# Reshaping a nanobody against the ERCC4 domain-containing protein EP364R

Target sequence, EP364R or one domain of it: MEELISSIVILVDTREKVNSHITDYFDRKEIKYKKKALSYGDYSFMIPANEKLGILRDLYFTNSCVIERKASLEEISGNLTKERDRFEKELCLAPKTKVLLIENASYEDIAIGNYDTKYNRKSFIASIHSFWFKYNIPVMFMPNNQYSGLFIREYFEYFLKNYLR

Starting nanobody (VHH): QVQLVESGGGLVQPGGSLRLSCAASGFLFLLFEMNWVRQPPGKGLEWVSGIEPDPGNPTYADSVEGRFTIIRDNDKKMVYLQMTSLKTEDTAVYYCARYFFFSSSKDFYHEGQGTQVTVSS

Co-folded model of the target and the binder:
């Protein structure tokens, strides 16, 4: 178990941008990651081949477990208004296990309208909850984005641990 | 070291029954769907049955559905194929095979020596 978990390589989508706070965290903690074009989400993971573990080929979880990242409430409000049809299509096609990581934000920020867009706060709340159930995408708010790298690493670790229990 | 060891084959008459076993070791069993594939004399590999790791949802080729039952024991790392109403066309070397459950692509191959099943009068 421990050797398997330590072998996790985080996959960063090649289109993911403005994420140095995440990759700097990975570098500081010596967490292995590499860039790969992902069909879904911004982050996923893989397990490299390891004969000691009986893993004969690299094992990709890219169609099974992904993280979708939004850097701000302003970014996701655009997805929920101007880009809604496109965003809903992406969520509909995404893997069974997924989470929406919303950085630099809290539920309170939405509830009191503490964001720099005109998207109505009641509608914003409704969309968050509606998408949670409609597309099976839970939301994780990350008010301090210095912890996003930690969240990403732990999310994949515990997905694997709980599957293997 | 990965090992898949098949056993339980033999010679039976048409209409007979056999139970094949596959002992697995050296890999994380729960990451893999387990399958039975067979190679009839002078022919290529054909898929027979598969079973997901947990819950163990079985699937069958049309030619064996209703006659064969695949069983998986995750605690013992065993896979079984209970075969009934055997026909001469079931004659083959039977192999236990695995592939990564989360993979989007599934190609047939085998890693063990297989076990011979011969159905003849």
């Amino acid at each position: 178990m421990e050797e398997l978990i330590s072998s996790i390589v985080i996959l960063v989508d090649t289109r993911e941008k403005v994420n140095s706070h995440i990759t700097d965290y990975f570098d500081r903690k010596e967490i292995k990651y590499k860039k790969k074009a992902l069909s879904y989400g911004d982050y996923s993971f893989m397990i490299p081949a390891n004969e000691k573990l009986g893993i004969l080929r690299d094992l990709y979880f890219t169609n099974s477990c992904v993280i979708e990242r939004k850097a701000s409430l302003e970014e996701i409000s655009g997805n929920l208004t101007k880009e809604r049809d496109r965003f809903e299509k992406e969520l509909c096609l995404a893997p069974k296990t997924k989470v929406l990581l919303i950085e630099n934000a809290s539920y309170e920020d939405i509830a009191i309208g503490n964001y720099d867009t005109k998207y109505n706060r009641k509608s914003f709340i409704a969309s968050i909850h509606s998408f949670w159930f409609k597309y099976n995408i839970p939301v994780m708010f990350m008010p301090n984005n210095q912890y996003s790298g930690l969240f990403i690493r732990e999310y994949f670790e515990y997905f694997l641990k709980n599957y293997l229990r | 070291q990965v090992q898949l060891v098949e056993s339980g084959g033999g010679l039976v008459q048409p209409g007979g029954s056999l139970r094949l076993s596959c002992a697995a070791s050296g890999f994380l069993f729960l990451l893999f769907e387990m399958n039975w594939v067979r190679q009839p004399p002078g022919k290529g590999l054909e898929w027979v049955s598969g079973i997901e790791p947990d819950p163990g949802n079985p699937t069958y080729a049309d030619s064996v559905e209703g006659r064969f039952t695949i069983i998986r024991d995750n605690d013992k790392k065993m896979v079984y194929l209970q075969m009934t109403s055997l026909k001469t066309e079931d004659t083959a070397v039977y192999y236990c095979a695995r592939y990564f459950f989360f993979s989007s692509s599934k190609d047939f191959y085998h890693e063990g020596q297989g076990t011979q099943v011969t159905v003849s009068s």

The site combines a target loop, including Gly54, Leu59, Tyr60 and Phe61, with helical residues such as Leu4, Phe159, Tyr163 and Leu164. The binder meets this largely hydrophobic surface with leucines and phenylalanines. Hydrogen bonds join binder Leu30's backbone to target Tyr163 and binder Arg98 to target Gly54's backbone, while binder Asp54 forms a salt bridge with target Arg165.

All structures here are predictions, and every outcome is computed from them rather than measured. Numbering is sequential along each chain, not an antibody scheme, and every swap is in the binder.

## 1. Aspartate 107 to alanine

Asp107 has no steady contact with the target. With alanine, the modelled interface deteriorates, and the binder cannot be placed reliably. Contacts do not explain this, though the aspartate may help shape its own loop.

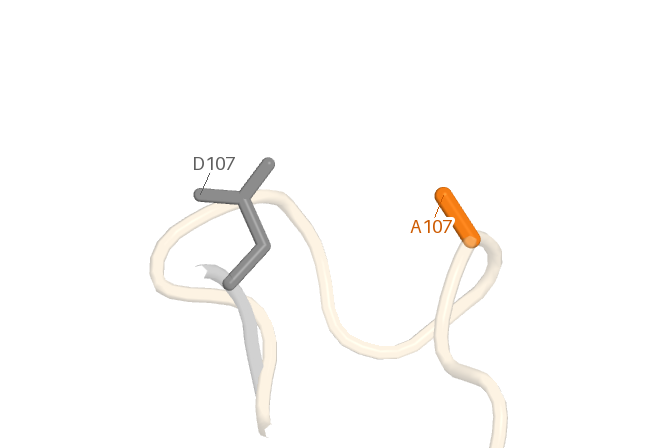
Aspartate 107 (gray) to alanine (orange), overlaid on the earlier pose, with no target residue (blue in other views) near enough to draw. These views use one predicted model apiece and draw its polar contacts as dashes; the text goes by what most predictions agree on, which may be fewer bonds.

## 2. Proline 53 to asparagine

Pro53 only grazes target Tyr163. The swap makes the modelled interface deteriorate sharply, leaving no dependable pose. Proline restricts the backbone, so its value may lie in holding the loop's shape.

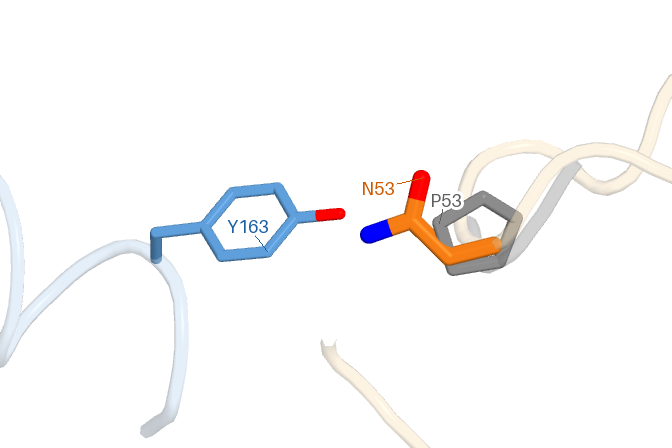
Proline 53 to asparagine, overlaid on the earlier pose beside target Tyr163.

## 3. Leucine 31 to tyrosine

Leu31 rests against target Tyr163 and Leu164. Here the modelled interface deteriorates severely, and the binder's placement becomes uncertain. A larger, hydroxyl-tipped ring probably fits poorly in this nonpolar space.

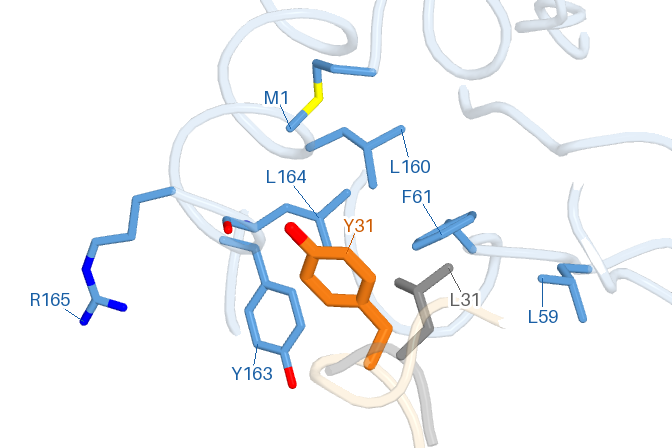
Leucine 31 to tyrosine, overlaid on the earlier pose among target residues including Leu59, Phe61, Tyr163 and Leu164.

## 4. Leucine 28 to isoleucine

Leu28 lies against target Leu4. Isoleucine improves the modelled interface and is carried forward. Its partner is still Leu4, so branching closer to the backbone may simply give a snugger hydrophobic fit.

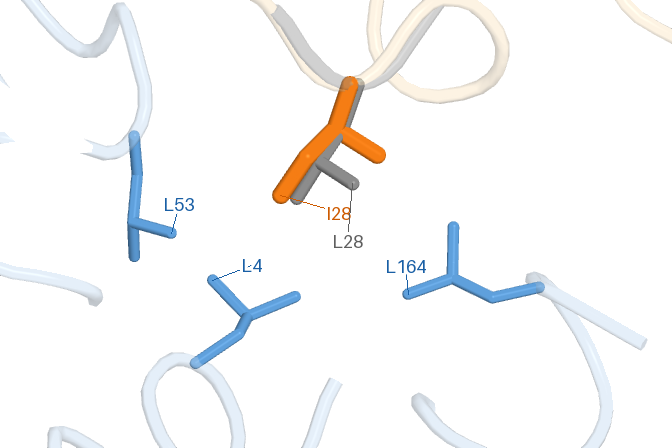
Leucine 28 to isoleucine, with target Leu4, Leu53 and Leu164.

## 5. Phenylalanine 101 to proline

Phe101 makes only glancing contact with target Tyr163. Against the best design so far, the modelled interface deteriorates greatly, and no trustworthy pose emerges. Proline may distort the backbone between binder Phe100 and Phe102, which both engage the target.

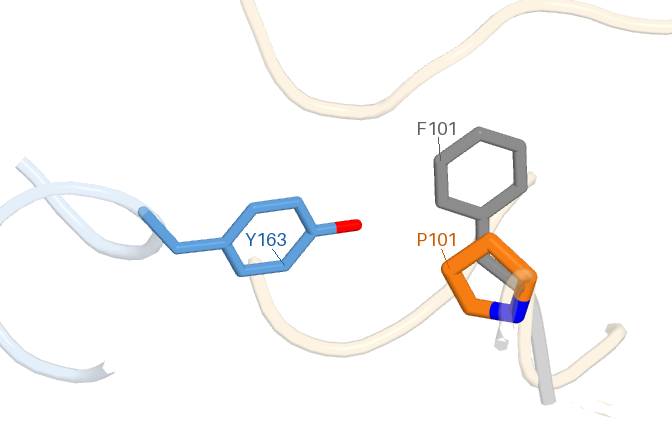
Phenylalanine 101 to proline, beside target Tyr163.

## 6. Phenylalanine 100 to isoleucine

Phe100 lies across target Leu59, Tyr60 and Phe61. A large deterioration of the modelled interface follows, with the binder's position unresolved. Isoleucine is also hydrophobic, which suggests that this patch needs the ring's reach or flat face.

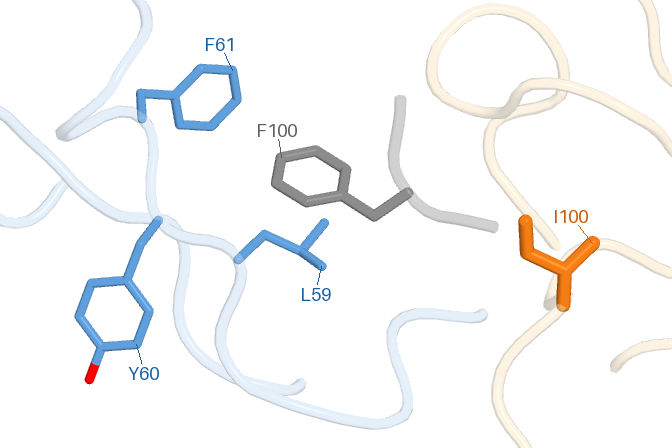
Phenylalanine 100 to isoleucine, overlaid on the earlier pose with target Leu59, Tyr60 and Phe61.

## 7. Tyrosine 109 to aspartate

Tyr109 has no consistent partner on the target. The modelled interface improves with aspartate, and the swap is kept. Asp109 sits against target Arg57, while binder Val2 gains contact with target Leu56. Opposite charges plausibly help, although no salt bridge is seen.

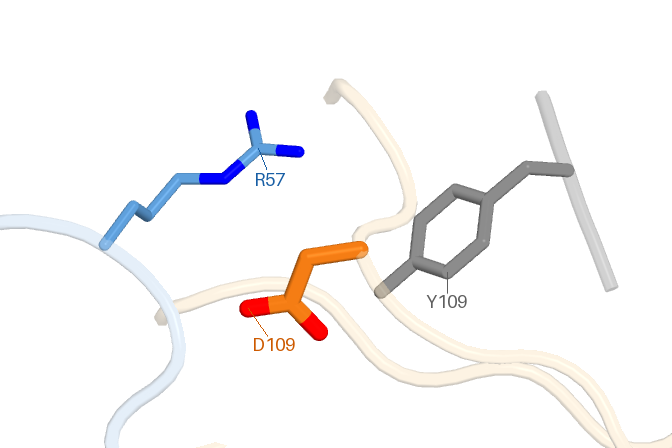
Tyrosine 109 to aspartate near target Arg57, with the earlier binder overlaid on the new pose.

## 8. Phenylalanine 32 to tyrosine and phenylalanine 108 to lysine

Phe32 brushes target Gly54, and Phe108 brushes target Arg57. Together the swaps improve the modelled interface, and both join the best design so far.

Tyr32 lightly touches target Gly54, Ile55 and Leu59, Lys108 still only skims Arg57, and binder Ser104 now meets target Asn63. More polar side chains may suit these peripheral positions, but neither swap can be credited separately.

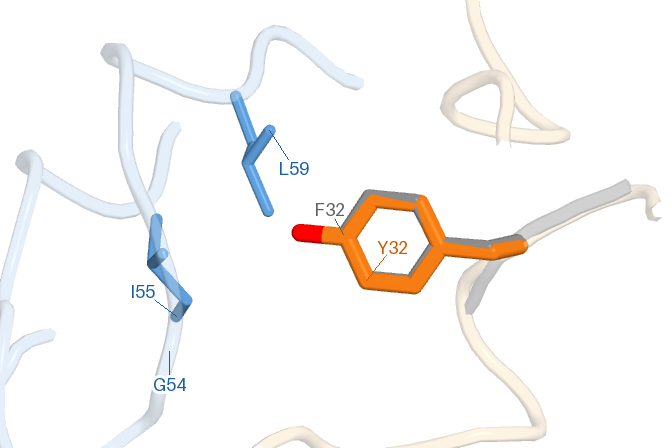
Phenylalanine 32 to tyrosine, with target Gly54, Ile55 and Leu59.

## 9. Proline 53 to asparagine and phenylalanine 101 to proline

Both original residues just reach target Tyr163. With the pair replaced, the modelled interface deteriorates sharply.

Asn53 contacts Tyr163 and hydrogen-bonds to its backbone, Pro101 meets target Leu59, and binder Ile28 and Leu31 gain hydrophobic contacts. However, binder Leu30, Phe102 and Ser104 lose their hydrogen bonds to target Tyr163, Ser64 and Asn63, respectively. The added contacts apparently cannot repay those losses.

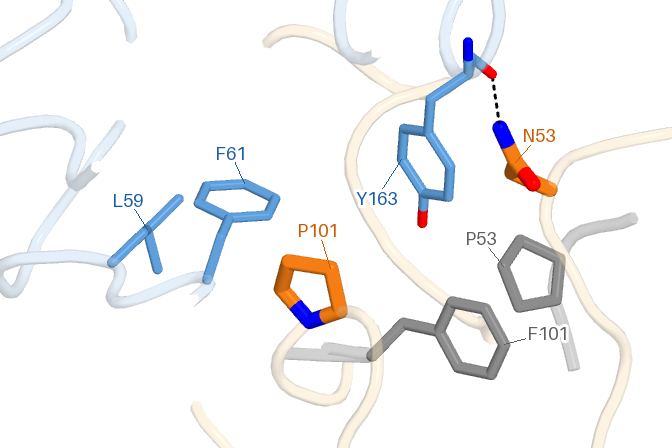
Proline 53 to asparagine and phenylalanine 101 to proline, with target Leu59, Phe61 and Tyr163.

## 10. Serine 103 to glutamate and serine 104 to aspartate

Ser103 lacks a steady contact, whereas Ser104 touches and hydrogen-bonds to target Asn63. The modelled interface is essentially unchanged, and neither swap is kept.

Glu103 lies against target Tyr60 and bonds to its backbone, while Asp104 touches Asn63 without the hydrogen bond. Among other shifts, binder Phe100 trades target Phe61 for Arg57, and binder Phe102 loses target Phe159. Gains and losses seem to cancel.

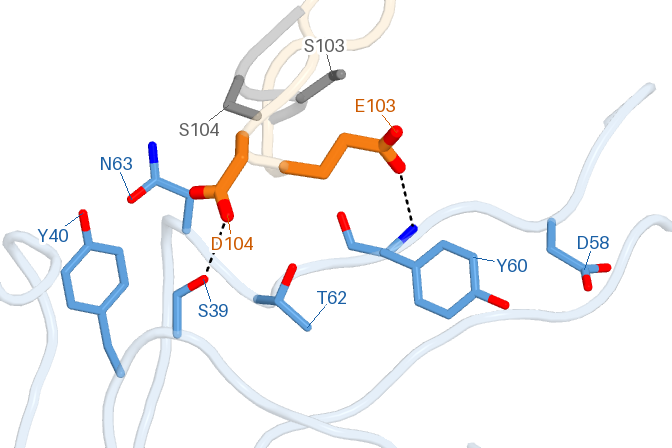
Serine 103 to glutamate and serine 104 to aspartate, with target residues including Asp58, Tyr60, Thr62 and Asn63.

## 11. Phenylalanine 101 to proline

In the best design so far, Phe101 still only grazes target Tyr163. Proline alone makes the modelled interface deteriorate severely. Pro101 reaches target Leu59, but despite further new contacts, binder Leu30 loses its bond to Tyr163 and binder Ser104 leaves target Asn63. This again suggests a distorted loop.

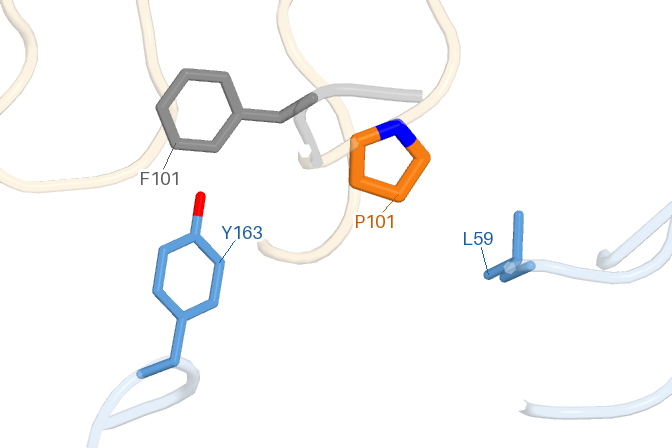
Phenylalanine 101 to proline, with target Leu59 and Tyr163.

## 12. Proline 53 to asparagine

Pro53 likewise remains in marginal contact with target Tyr163. Once more the modelled interface deteriorates greatly, without a reliable pose. Either swap from variant 9 is therefore damaging alone, and a structural role for Pro53 remains plausible.

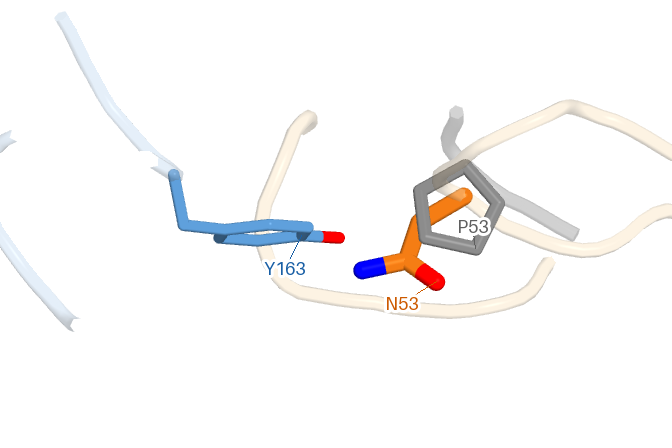
Proline 53 to asparagine, superimposed on the earlier pose near target Tyr163.

## 13. Serine 103 to glutamate

Ser103, which has no regular target partner, now changes alone. The modelled interface holds about steady, so serine stays. Glu103 again bonds to target Tyr60's backbone, binder Phe100 and Phe102 shift contacts as in variant 10, and binder Ser104 loses its bond to target Asn63. Glutamate thus seems sufficient for that even trade.

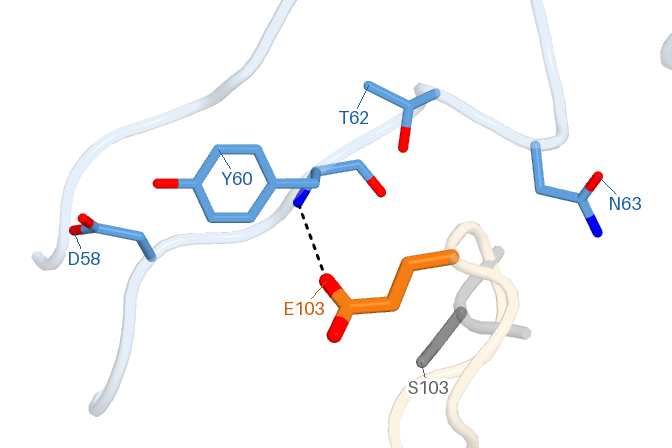
Serine 103 to glutamate, with target Asp58, Tyr60, Thr62 and Asn63.

## 14. Aspartate 54 to asparagine and phenylalanine 101 to proline

Binder Asp54 by now has no steady target contact, and Phe101 skims target Tyr163. In this variant the modelled interface deteriorates.

Asn54 and Pro101 only brush target Arg165 and Tyr163, respectively. Binder Leu31 and Pro53 gain contacts, but Leu30 and Phe102 lose their backbone hydrogen bonds, and Phe102 leaves target Phe159. The setback is smaller than with Pro101 alone, for reasons the contacts do not reveal.

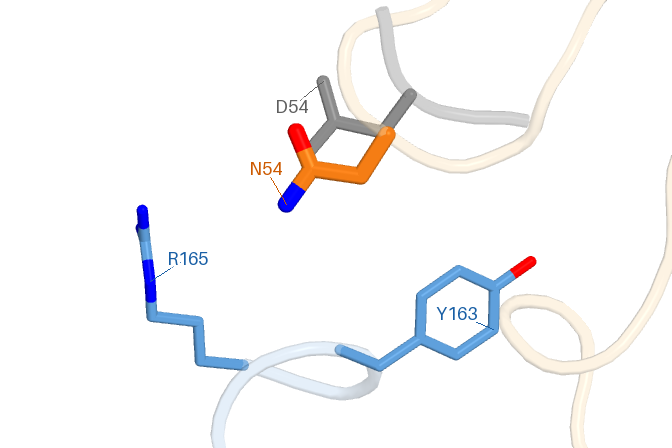
Aspartate 54 to asparagine, with target Tyr163 and Arg165.

## 15. Phenylalanine 102 to asparagine

Phe102 nestles among target Phe61, Ser64, Phe159 and Tyr163, its backbone hydrogen-bonded to Ser64. The modelled interface deteriorates steeply with asparagine.

Asn102 bonds to target Ser64 and Tyr60's backbone and touches Asn63, which binder Ser104 releases. Although neighboring binder rings gain contacts, polar bonds seem a poor substitute for filling this aromatic pocket.

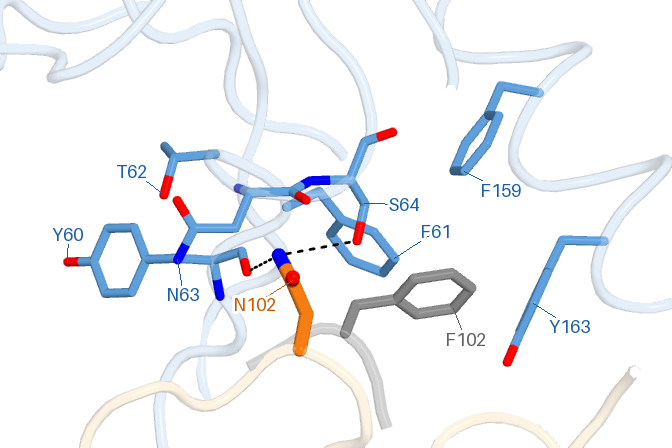
Phenylalanine 102 to asparagine, with target residues including Tyr60, Phe61, Ser64, Phe159 and Tyr163.

## 16. Phenylalanine 102 to threonine

Threonine now replaces the ring seated among target Phe61, Ser64, Phe159 and Tyr163. The result is another large deterioration of the modelled interface. Thr102 scarcely reaches target Tyr60 and Asn63, and binder Ser104 again loses Asn63. Like asparagine, threonine is probably too small and polar for the pocket.

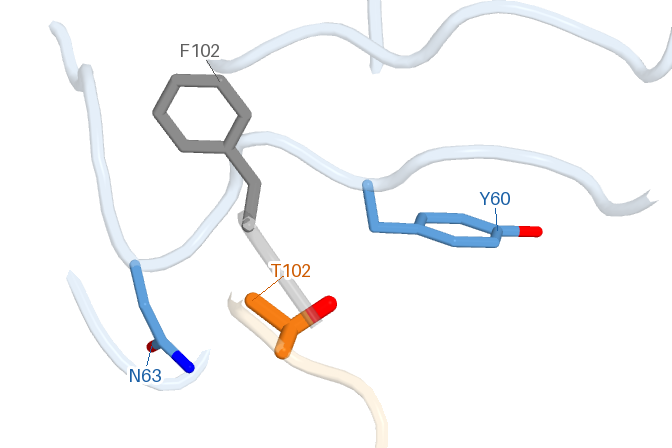
Phenylalanine 102 to threonine near target Tyr60 and Asn63, with the earlier binder overlaid on the new pose.

## The resulting design

The overall best is variant 8, carrying leucine 28 to isoleucine, phenylalanine 32 to tyrosine, phenylalanine 108 to lysine and tyrosine 109 to aspartate. Its modelled interface improves greatly on the starting one and is predicted with confidence.

Final sequence: QVQLVESGGGLVQPGGSLRLSCAASGFIFLLYEMNWVRQPPGKGLEWVSGIEPDPGNPTYADSVEGRFTIIRDNDKKMVYLQMTSLKTEDTAVYYCARYFFFSSSKDKDHEGQGTQVTVSS

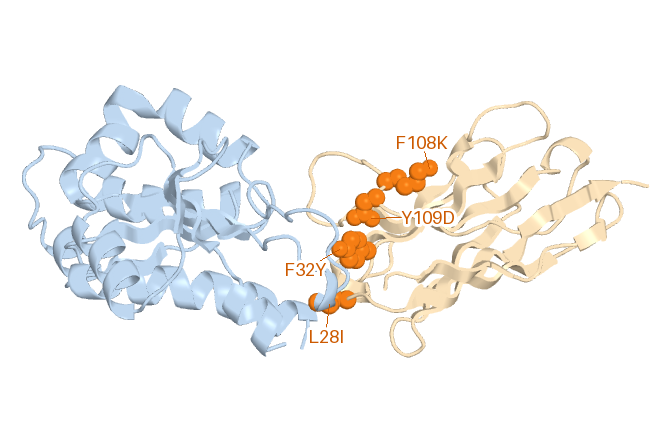
The whole final complex, with the target pale blue, the binder pale orange and the changed side chains as orange spheres.

## What this target wants

The predictions favor an aromatic center, with binder Phe102 among target Phe61, Phe159 and Tyr163, and binder Phe100 against target Leu59 and Phe61. Beside it they favor aliphatic side chains: binder Ile28 on target Leu4, and binder Leu30 and Leu31 on target Leu164. The best model also holds hydrogen bonds from binder Arg98, Ser104 and the backbones of Leu30 and Phe102.

At the rim, the predictions favor polar binder residues: Asp109 beside target Arg57, and Tyr32 with Lys108 as a pair. Glutamate at 103, with or without aspartate at 104, brings no net gain.

They argue against small polar residues at binder position 102, isoleucine at 100 and tyrosine at 31. They also disfavor asparagine at 53, proline at 101 and alanine at 107, even though the original residues there make little or no contact with the target.